# An antibody Fv against the loops of a bacterial DUF7831 protein

A phenylalanine in one of the target's loops meets both chains of the starting antibody, in a site that also offers three arginines and a stretch of accessible backbone. The target is a bacterial DUF7831 domain-containing protein. Every structure and outcome here is computed, with a prediction rather than an experiment deciding each verdict.

Target sequence: MALDTSRVPLRVRRQTWITRDDLKANRDVIYVYGDNVKREGRRGLAREMRGERNAHAISVSWGPFDPFLLETLEEAKQEIDRDLAALAARDAPFVIWPMAGIVPEFLTMPDELYRHLTLRARALLNVKDPV

Starting Fv: VH: EVKLEESGGGLVQPGGSMKLSCAASGFEINKIDVDWVRQSPEKGLEWVAEIYNIDLKIAIHYAESVKGRFTVSRDDSKSSVYLQMNSLRAEDTGIYYCSGNSGEYWGQGTLVTVSA VL: QVVLTQSPGIMSASPGEKVTITCSASSSIDDVYWFQQKPGTSPKLWIYSTSSLFSGVPARFRGSGSGTSYSLTISRMEAEDAATYYCQQDDSYPLTFGGGTKLEIK

Computed backbone of the complex, before any changes:
Amino acid sequence: MALDTSRVPLRVRRQTWITRDDLKANRDVIYVYGDNVKREGRRGLAREMRGERNAHAISVSWGPFDPFLLETLEEAKQEIDRDLAALAARDAPFVIWPMAGIVPEFLTMPDELYRHLTLRARALLNVKDPV
Amino acid sequence: EVKLEESGGGLVQPGGSMKLSCAASGFEINKIDVDWVRQSPEKGLEWVAEIYNIDLKIAIHYAESVKGRFTVSRDDSKSSVYLQMNSLRAEDTGIYYCSGNSGEYWGQGTLVTVSA
Amino acid sequence: QVVLTQSPGIMSASPGEKVTITCSASSSIDDVYWFQQKPGTSPKLWIYSTSSLFSGVPARFRGSGSGTSYSLTISRMEAEDAATYYCQQDDSYPLTFGGGTKLEIK
């Protein structure tokens, strides 16, 4: 896999209490949040962010009531990788990462997925404590 | 197994106060959204209030009909959410449910009767 | 606030009949939830995000709709489907429920 060295790496900033008005006021930056693969429901930061053109979801569950499980671990990794790669390819001066991380308090993932997401987000975006 | 259980309902006179509890077992209450929903023959299901965590903060919302009279609180060490009801009115009569995780979990309800 | 109007208020259906319950919103919303409630019990989540069946819900149930018009359909009525069905929106505060549809078996 060849890296595109002509791209400026995204810079990461942290923020608490992200609102839809923040996204509307700051269209030139990207806000990151955890979401389900189906992009359904209105829990967590998705209620403030989904639908805005400068919002970027990283998959952390299959559906609003369907957590990632060990039985589908490799498929879940592929969804996470796809979303992180798409984020890393976007053109913005920086991204806003939630202070609490992108896995909402109402969800858990298998430990391997926390580790996978952490390592991949650090490698692609240099994000500390992404979850 | 996740369970929610309401308690604290009963008979109260108009203008009185009452505190309901919603106790969770099998998970931590601060990790889900919790809604108070009441049910009466006249109004059916009626949303009352919601408490949830978002990005290390606590958000609380109330129905207009109870704002200023009802207060939601949460005690994480007891895995419980509370509904303090003040200045009770006859129209507050009903079965009060706590509902968790966007309606995935419901308690069995506790009856509140406001009558002289 | 968004008012949800369910129709009909009460209906009966014979085993095997197709049943359709409607939920109309006073303004456009993104999704509805459906709850089933049997006498003496708490509501149960039945359909979420308009069309997604919650775990354990029989495949004969279907949710559909968009904007201001939503429906719950049972392709072939069974005796165990007799219950009251409520739609709910969580698009905006205050959260609101429909008035309910009581479905009876003939």
């Amino acid at each position: 896999m060849a890296l595109d060295t002509s791209r400026v790496p995204l810079r990461v900033r942290r923020q608490t209490w992200i609102t839809r008005d923040d996204l509307k006021a700051n269209r030139d930056v990207i806000y990151v949040y955890g979401d389900n693969v189906k992009r359904e429901g209105r829990r967590g930061l998705a209620r403030e962010m989904r639908g805005e053109r400068n919002a970027h979801a990283i998959s952390v569950s299959w559906g609003p009531f369907d957590p990632f499980l060990l039985e589908t671990l490799e498929e879940a990794k592929q969804e996470i990788d796809r979303d992180l790669a798409a984020l890393a390819a976007r053109d913005a001066p920086f991204v806003i990462w939630p202070m609490a991380g992108i896995v909402p308090e109402f969800l858990t993932m298998p430990d391997e997925l926390y580790r996978h997401l952490t390592l991949r987000a650090r490698a692609l975006l240099n994000v500390k404590d992404p979850v | 197994e996740v369970k929610l259980e309401e308690s604290g309902g009963g008979l109260v006179q108009p203008g009185g106060s009452m505190k309901l509890s919603c106790a969770a077992s099998g998970f931590e209450i601060n990790k889900i959204d919790v809604d108070w929903v009441r049910q009466s023959p006249e109004k059916g299901l009626e949303w009352v209030a919601e408490i949830y965590n978002i990005d290390l903060k606590i958000a609380i919302h109330y129905a207009e009909s109870v704002k200023g009279r009802f207060t939601v609180s949460r005690d994480d060490s007891k895995s419980s959410v509370y509904l303090q009801m003040n200045s009770l009115r006859a129209e507050d009569t009903g079965i009060y449910y706590c509902s968790g995780n966007s309606g995935e979990y419901w308690g069995q309800g506790t009856l509140v009767t406001v009558s002289a | 606030q968004v008012v949800l109007t369910q129709s009909p208020g009460i209906m009966s259906a014979s085993p095997g009949e197709k049943v359709t319950i409607t939920c109309s919103a006073s303004s456009s919303i993104d999704d509805v939830y459906w709850f089933q409630q049997k006498p003496g019990t708490s509501p149960k989540l039945w359909i979420y995000s308009t069309s997604s069946l919650f775990s354990g819900v029989p495949a004969r149930f279907r949710g559909s709709g968009s904007g201001t018009s939503y429906s719950l359909t049972i392709s072939r009525m069974e005796a165990e489907d007799a219950a009251t069905y409520y739609c709910q929106q969580d698009d905006s505060y205050p959260l609101t429920f429909g008035g309910g549809t009581k479905l009876e078996i003939k």

Binder residues carry H: (heavy chain) or L: (light chain), and target residues have no prefix. Numbering is sequential along each chain. Each mutant is compared with the parent sequence, meaning the best design so far.

## The heavy-chain loops

Before H:D55I goes on an order sheet, is it predicted to hurt binding or not?

Result: Predicted binding suffers badly, and the parent sequence stays. H:Asp55, in CDR-H2, hydrogen-bonds to the backbone of Trp17 and Ala100 and rests against Thr16 and Pro98. With isoleucine, the antibody cannot be placed reliably on the target. A branched hydrocarbon probably leaves those backbone groups without a partner.

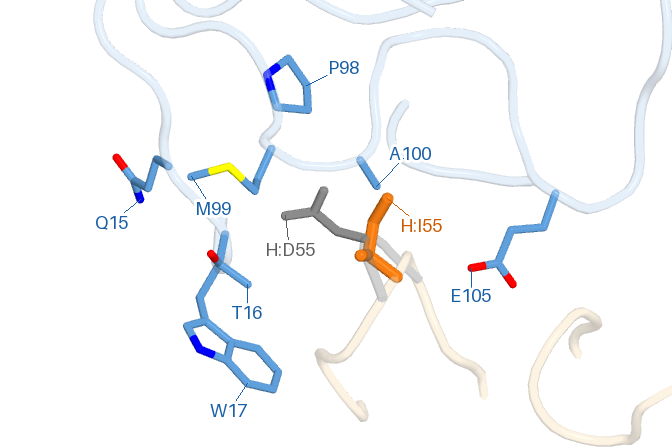
H:D55I near Thr16, Trp17, Pro98 and Ala100, with the old side chain gray, the new one orange and target residues blue. These views use one predicted model apiece and draw its polar contacts as dashes; some don't hold up in repeat predictions, and the text doesn't count them.

Is H:K57R + H:S102F likely to gain or lose affinity?

Result: It is predicted to gain, and becomes the parent sequence. In CDR-H2, H:Arg57 keeps the lysine's contact with Trp17 and adds a salt bridge to Glu48. In CDR-H3, H:Ser102 lies against Arg43 and Phe65, whereas H:Phe102 lies against Arg43 and Arg47. Aromatic rings suit the flat face of arginine, but either mutation could supply the gain.

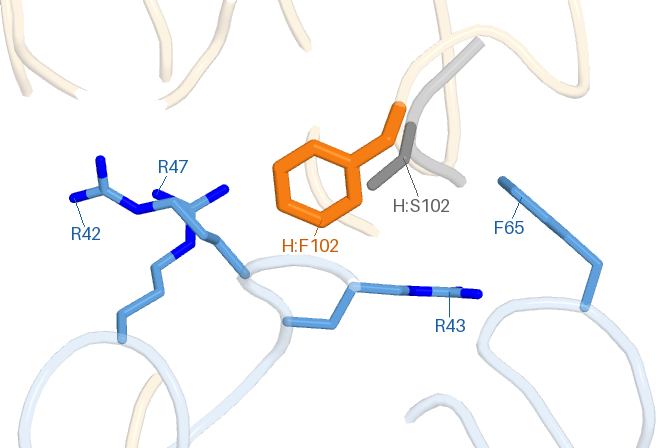
H:S102F with Arg42, Arg43, Arg47 and Phe65.

Is predicted binding increased, decreased or unchanged by H:Y52E + L:L95F?

Result: Essentially unchanged, so neither mutation is kept. H:Tyr52, in CDR-H2, touches and hydrogen-bonds to Arg47, while glutamate finds no lasting partner. In CDR-L3, L:Phe95 grazes Arg43 and Arg47, where leucine makes no consistent contact. Elsewhere, L:Asp30 gains contact with Arg42, but the links from H:Glu50 to Arg47, H:Asn53 to Glu105 and H:Ile54 to Gly44 disappear. The contacts do not explain why these losses cost so little.

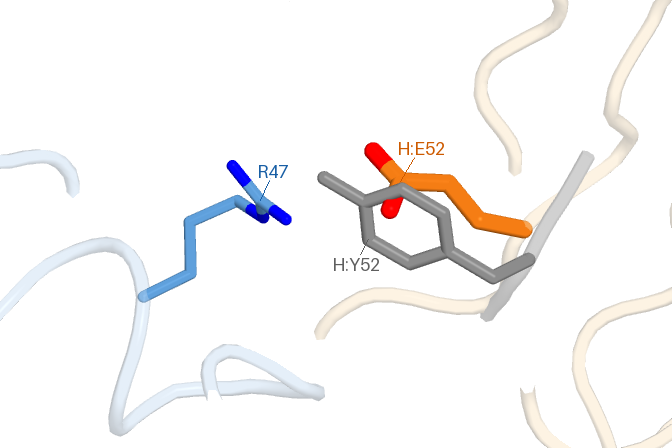
H:Y52E beside Arg47.

Up, down or flat: where does modelled binding go after H:D55N?

Result: Far down, and the mutant is dropped. In this parent sequence, H:Asp55 makes backbone hydrogen bonds with Thr16, Trp17, Met99 and Ala100 and touches Leu45. Asparagine is similar in size, yet no dependable complex emerges. It removes the charge and turns an acceptor into a donor, which the loop may not tolerate in this setting.

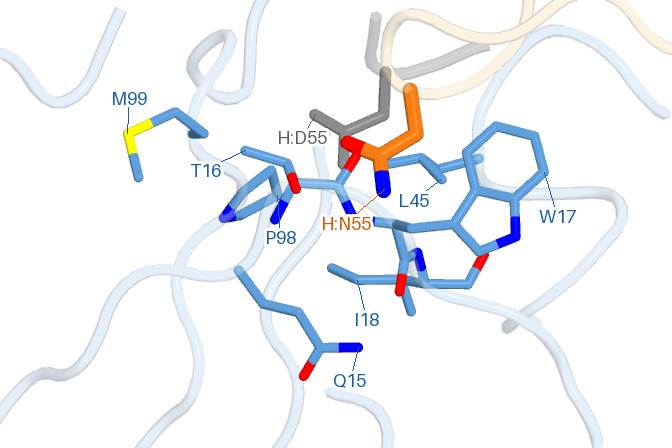
H:D55N among Thr16, Trp17, Leu45, Pro98 and Met99.

Does H:D33P + H:D55N hurt or help predicted binding?

Result: It helps greatly, and becomes the parent sequence. In CDR-H1, H:Asp33 gives up a salt bridge with Arg47 for a proline that only brushes Phe106. H:Asn55 now hydrogen-bonds to the backbone of Gln15, Thr16, Met99 and Ala100, nestling against Thr16, Leu45 and Pro98.

The surrounding contacts also shift. Arg47 leaves H:Glu50 and H:Tyr52 and gains a backbone hydrogen bond with L:Asp90. H:Tyr52 bonds to the backbone of Gly44, and H:Phe102 reaches Phe106. Since H:D55N alone fares badly, the rigid proline, or the loss of the charge it replaces, plausibly allows an arrangement that accommodates asparagine.

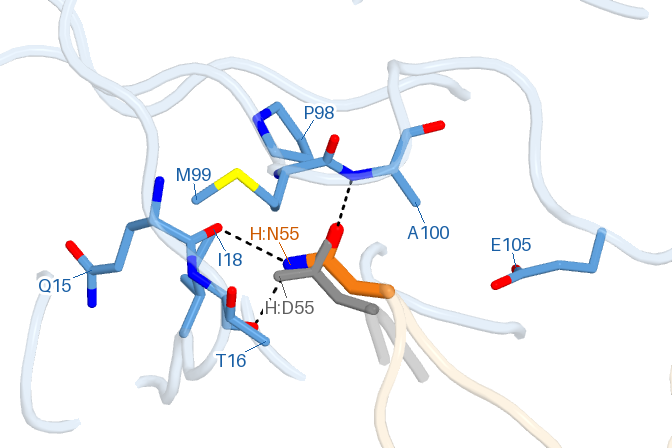
H:D55N with Gln15, Thr16, Pro98, Met99 and Ala100.

What verdict would you give the reversal H:N55D?

Result: Neutral; predicted binding is about flat, and H:Asn55 stays. Aspartate lacks the bond to Gln15 but keeps those with Thr16, Met99 and Ala100, along with the packing against Leu45 and Pro98. Either side chain therefore serves alongside H:Pro33, which points to H:D33P as the source of the preceding gain.

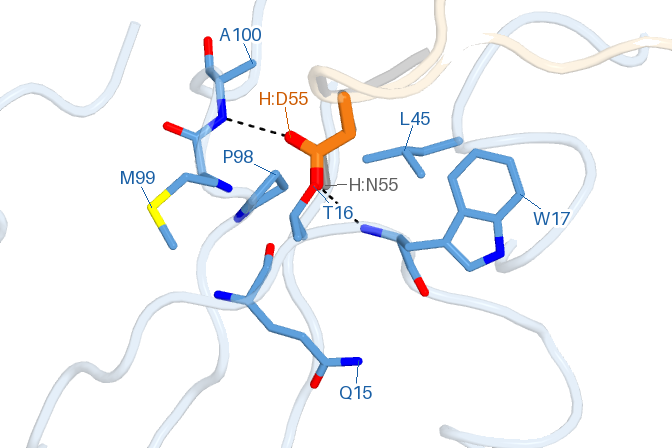
H:N55D with Gln15, Thr16, Leu45, Met99 and Ala100.

Before ordering H:N55K, should we expect binding to suffer, hold or improve?

Result: It is predicted to suffer severely, so asparagine remains. The bonds from H:Asn55 to the target backbone give way to a complex with no settled arrangement. Lysine is probably too long for this niche, and its positive charge may sit poorly near backbone NH groups.

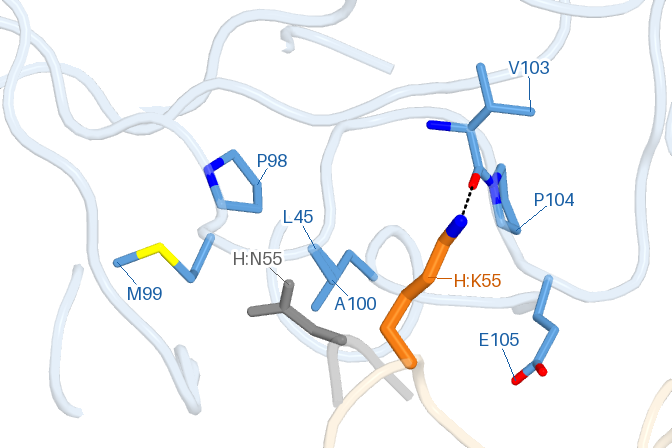
H:N55K near Leu45, Pro98, Met99, Ala100 and Glu105.

## Around Phe65, Glu40 and Arg42

Would you expect H:N101W + L:S52Y to gain or lose affinity?

Result: A large loss is predicted, and the pair is discarded. H:Asn101 in CDR-H3 only skims Phe65 and Phe106, as L:Ser52 in CDR-L2 skims Glu40. With both enlarged, the antibody finds no convincing position. Crowding by either aromatic ring is a possible cause, since a light contact need not mean spare room.

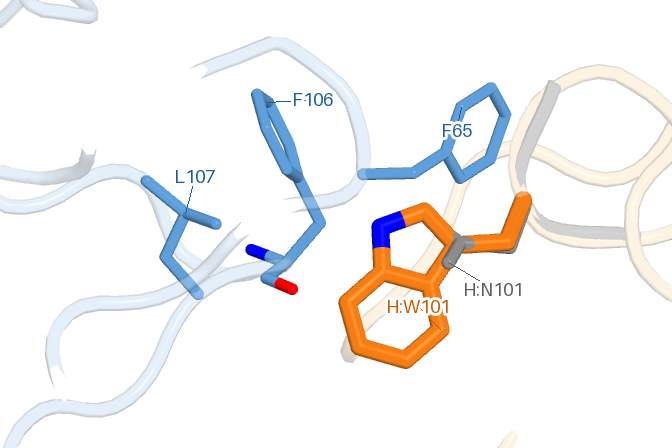
H:N101W laid onto the parent sequence's pose, with Phe65, Phe106 and Leu107.

How would you classify modelled binding after L:D31S + L:Y33L: increased, decreased or unchanged?

Result: Sharply decreased, and the parent sequence stands. In CDR-L1, L:Asp31 brushes Gly41, and L:Tyr33 brushes Arg43 and Phe65. Neither replacement holds a target contact, although L:Asp91 gains packing against Arg42. Such small changes do not explain the loss; the original residues may support neighboring loops.

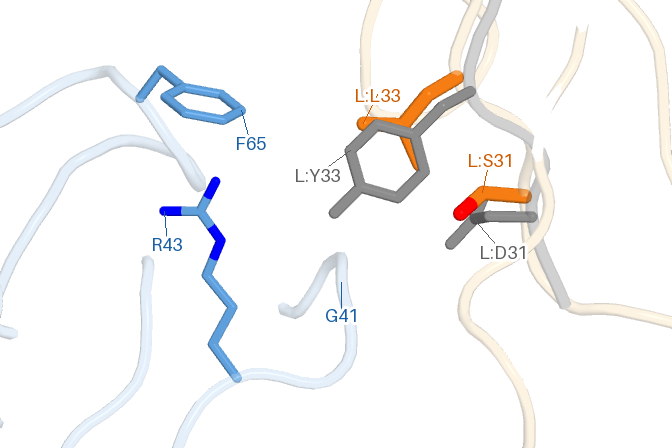
L:D31S + L:Y33L with Gly41, Arg43 and Phe65.

Up, down or flat: predicted binding after L:D30I + L:S49R?

Result: Steeply down, so neither is carried forward. L:Asp30 in CDR-L1 forms a salt bridge with Arg42, and L:Ser49 in CDR-L2 hydrogen-bonds to Glu40. The mutant's placement is uncertain. Isoleucine cannot pair with a charge, and arginine, though complementary to Glu40, may be too large for the serine's place. Either could be responsible.

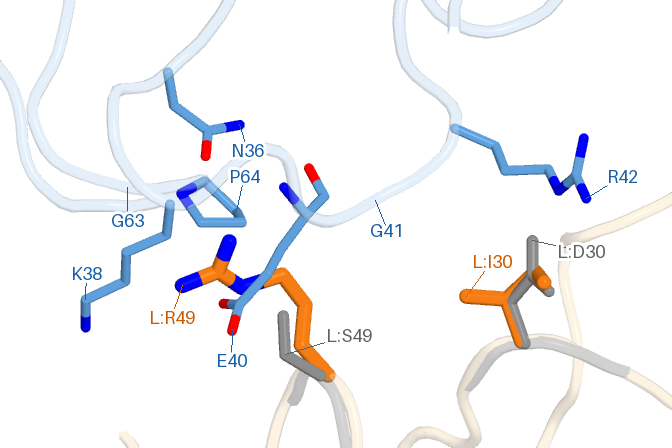
L:D30I + L:S49R laid onto the parent sequence's pose, with Glu40, Gly41, Arg42 and Pro64.

## CDR-H2 at Trp17 and Met99

Would you say H:L56I + H:R57L hurts or helps?

Result: It hurts predicted binding greatly and is set aside. H:Leu56 rests on Met99 and Ala100, and H:Arg57 on Trp17, but the mutant yields no trustworthy complex. Isoleucine branches closer to the backbone and might disturb the loop beside H:Asn55. Leucine at H:57 loses the long, positive side chain that suits a tryptophan ring. The two effects are not separated.

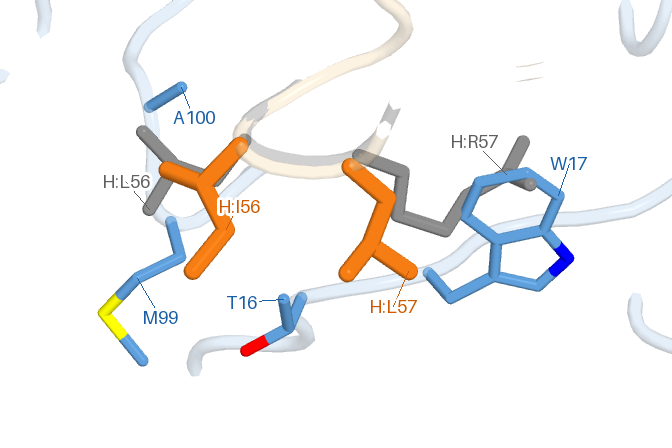
H:L56I + H:R57L with Thr16, Trp17, Met99 and Ala100.

## CDR-H3 and the neighboring loops

What is your verdict on H:E104I?

Result: Strongly unfavorable; computed binding falls, and glutamate stays. H:Glu104, in CDR-H3, lies against Phe65. Although a hydrophobic residue might seem a natural partner for that ring, isoleucine leaves the binding mode unresolved. The glutamate's flexibility or charge may matter in ways this contact does not show.

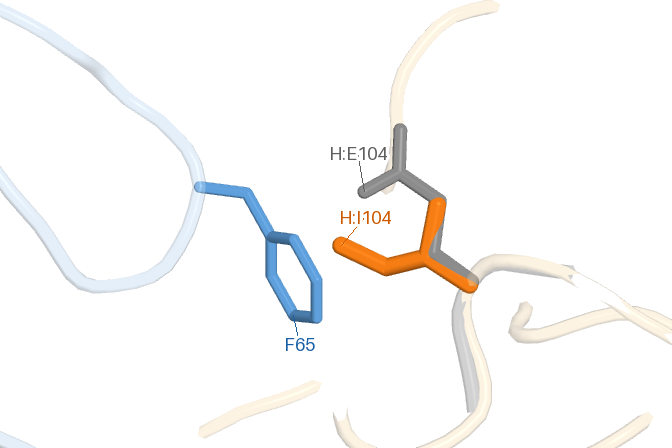
H:E104I laid onto the parent sequence's pose, beside Phe65.

Before H:F102P + L:S49N goes on an order sheet, is it expected to hurt binding or not?

Result: Expected binding suffers heavily, and the mutant is dropped. In the parent sequence, H:Phe102 packs against Arg43 and Phe106 while L:Ser49 bonds to Glu40. The mutant has no reliable fit. Proline removes the aromatic surface and constrains CDR-H3, and asparagine moves the polar group outward at L:49, so either may contribute.

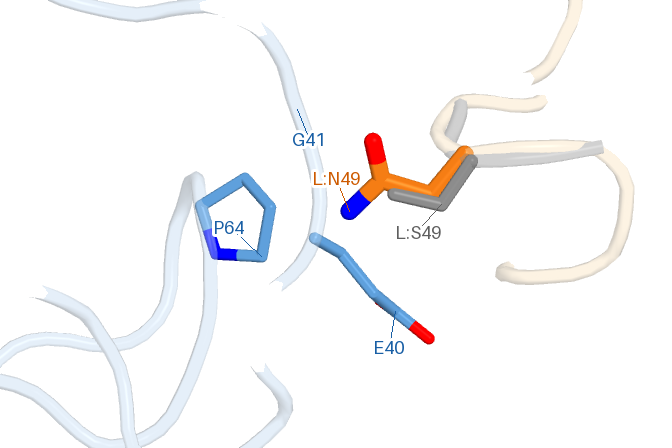
L:S49N laid onto the parent sequence's pose, with Glu40, Gly41 and Pro64.

Is H:Y52N + L:S52T more likely to gain affinity or lose it?

Result: It is predicted to lose affinity and is not kept. H:Tyr52 hydrogen-bonds to the backbone of Gly44, whereas the shorter asparagine has no stable target contact. On the light chain, a faint touch on Glu40 becomes a faint touch on Lys38. Reduced reach at H:52 may matter, but the threonine cannot be excluded.

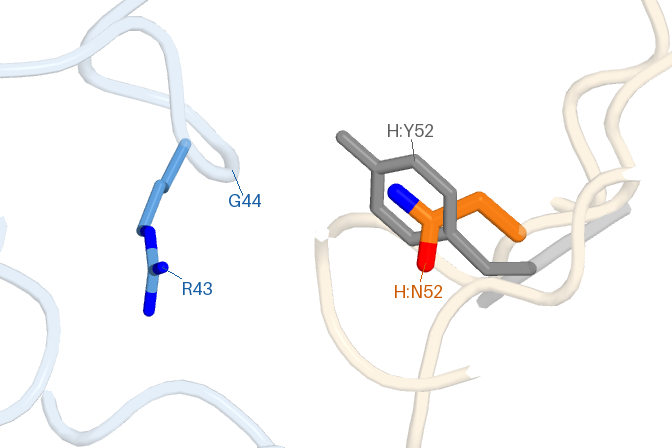
H:Y52N beside Arg43 and Gly44.

Does H:F102E + L:D91W leave computed binding increased, decreased or unchanged?

Result: Greatly decreased, so the parent sequence remains. H:Phe102 contacts Arg43 and Phe106, while L:Asp91 in CDR-L3 makes a salt bridge with Arg42 and a backbone hydrogen bond with Arg47. The mutant cannot be positioned with confidence. Glutamate could pair with Arg43 but sacrifices aromatic packing, and tryptophan trades a matched charge for bulk. Both are plausible costs.

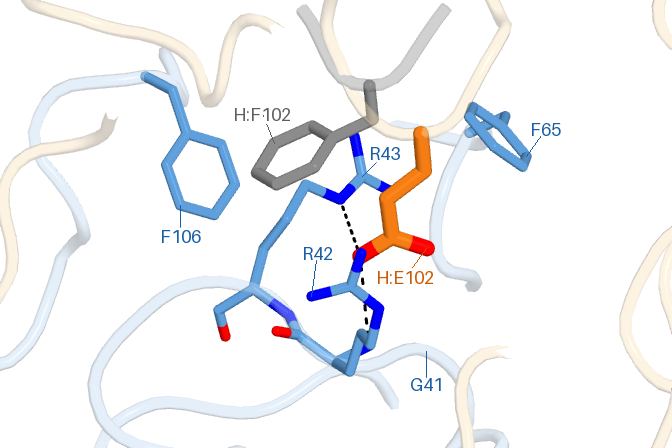
H:F102E among Arg42, Arg43, Phe65 and Phe106.

Up, down or flat: modelled binding after H:Y52E alone?

Result: Up, and the mutation is kept. The tyrosine's hydrogen bond to Gly44 gives way to glancing contacts with Gly44 and Phe106, which do not explain the gain. A negative charge near the target's arginines may help at longer range. The earlier neutral mutant containing H:Y52E also carries L:L95F and starts from a tyrosine engaged with Arg47, so context probably matters.

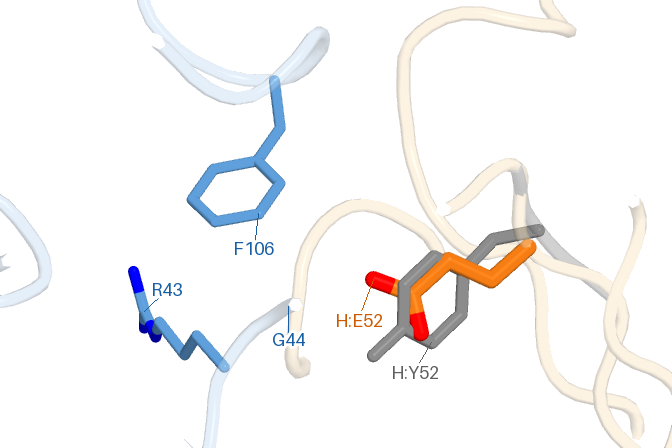
H:Y52E with Arg43, Gly44 and Phe106.

## The whole interface

The best design carries H:D33P + H:Y52E + H:D55N + H:K57R + H:S102F. It is predicted to bind far better than the starting Fv, through a confidently modelled interface.

Final Fv: VH: EVKLEESGGGLVQPGGSMKLSCAASGFEINKIPVDWVRQSPEKGLEWVAEIENINLRIAIHYAESVKGRFTVSRDDSKSSVYLQMNSLRAEDTGIYYCSGNFGEYWGQGTLVTVSA VL: QVVLTQSPGIMSASPGEKVTITCSASSSIDDVYWFQQKPGTSPKLWIYSTSSLFSGVPARFRGSGSGTSYSLTISRMEAEDAATYYCQQDDSYPLTFGGGTKLEIK

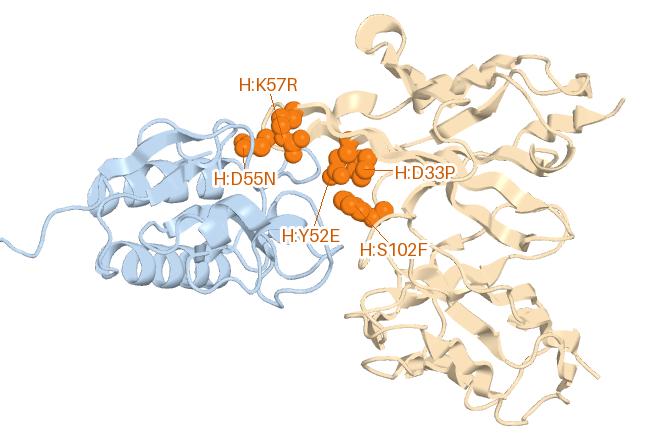
The final complex, with the target pale blue, the binder pale orange and side chains that differ from the start as orange spheres.

The predictions favor a short hydrogen-bonding side chain at H:55, facing the target backbone around Thr16, Met99 and Ala100. Aspartate serves with either residue tried at H:33, and asparagine only alongside proline. H:Pro33 gives the largest traceable gain despite hardly touching the target, and in that setting glutamate is preferred to tyrosine at H:52.

The favored design packs H:Leu56 against Met99 and Ala100, H:Arg57 against Trp17, and the aromatic H:Phe102 against Arg43 and Phe106. It offers the acidic L:Asp30 and L:Asp91 to Arg42 and the small, polar L:Ser49 to Glu40. These preferences all rest on paired mutations. Phe65 is cradled by H:Glu104 and by L:Leu45, L:Tyr48 and L:Phe54, the last three untested.

The predictions disfavor isoleucine or lysine at H:55 and isoleucine at H:104. They also disfavor the pairs that remove the H:102 ring, replace the light-chain aspartates, or put bulky aromatics at H:101 and L:52. Because H:D55N and H:Y52E fare differently in different settings, a verdict is worth recomputing whenever the surrounding loops change.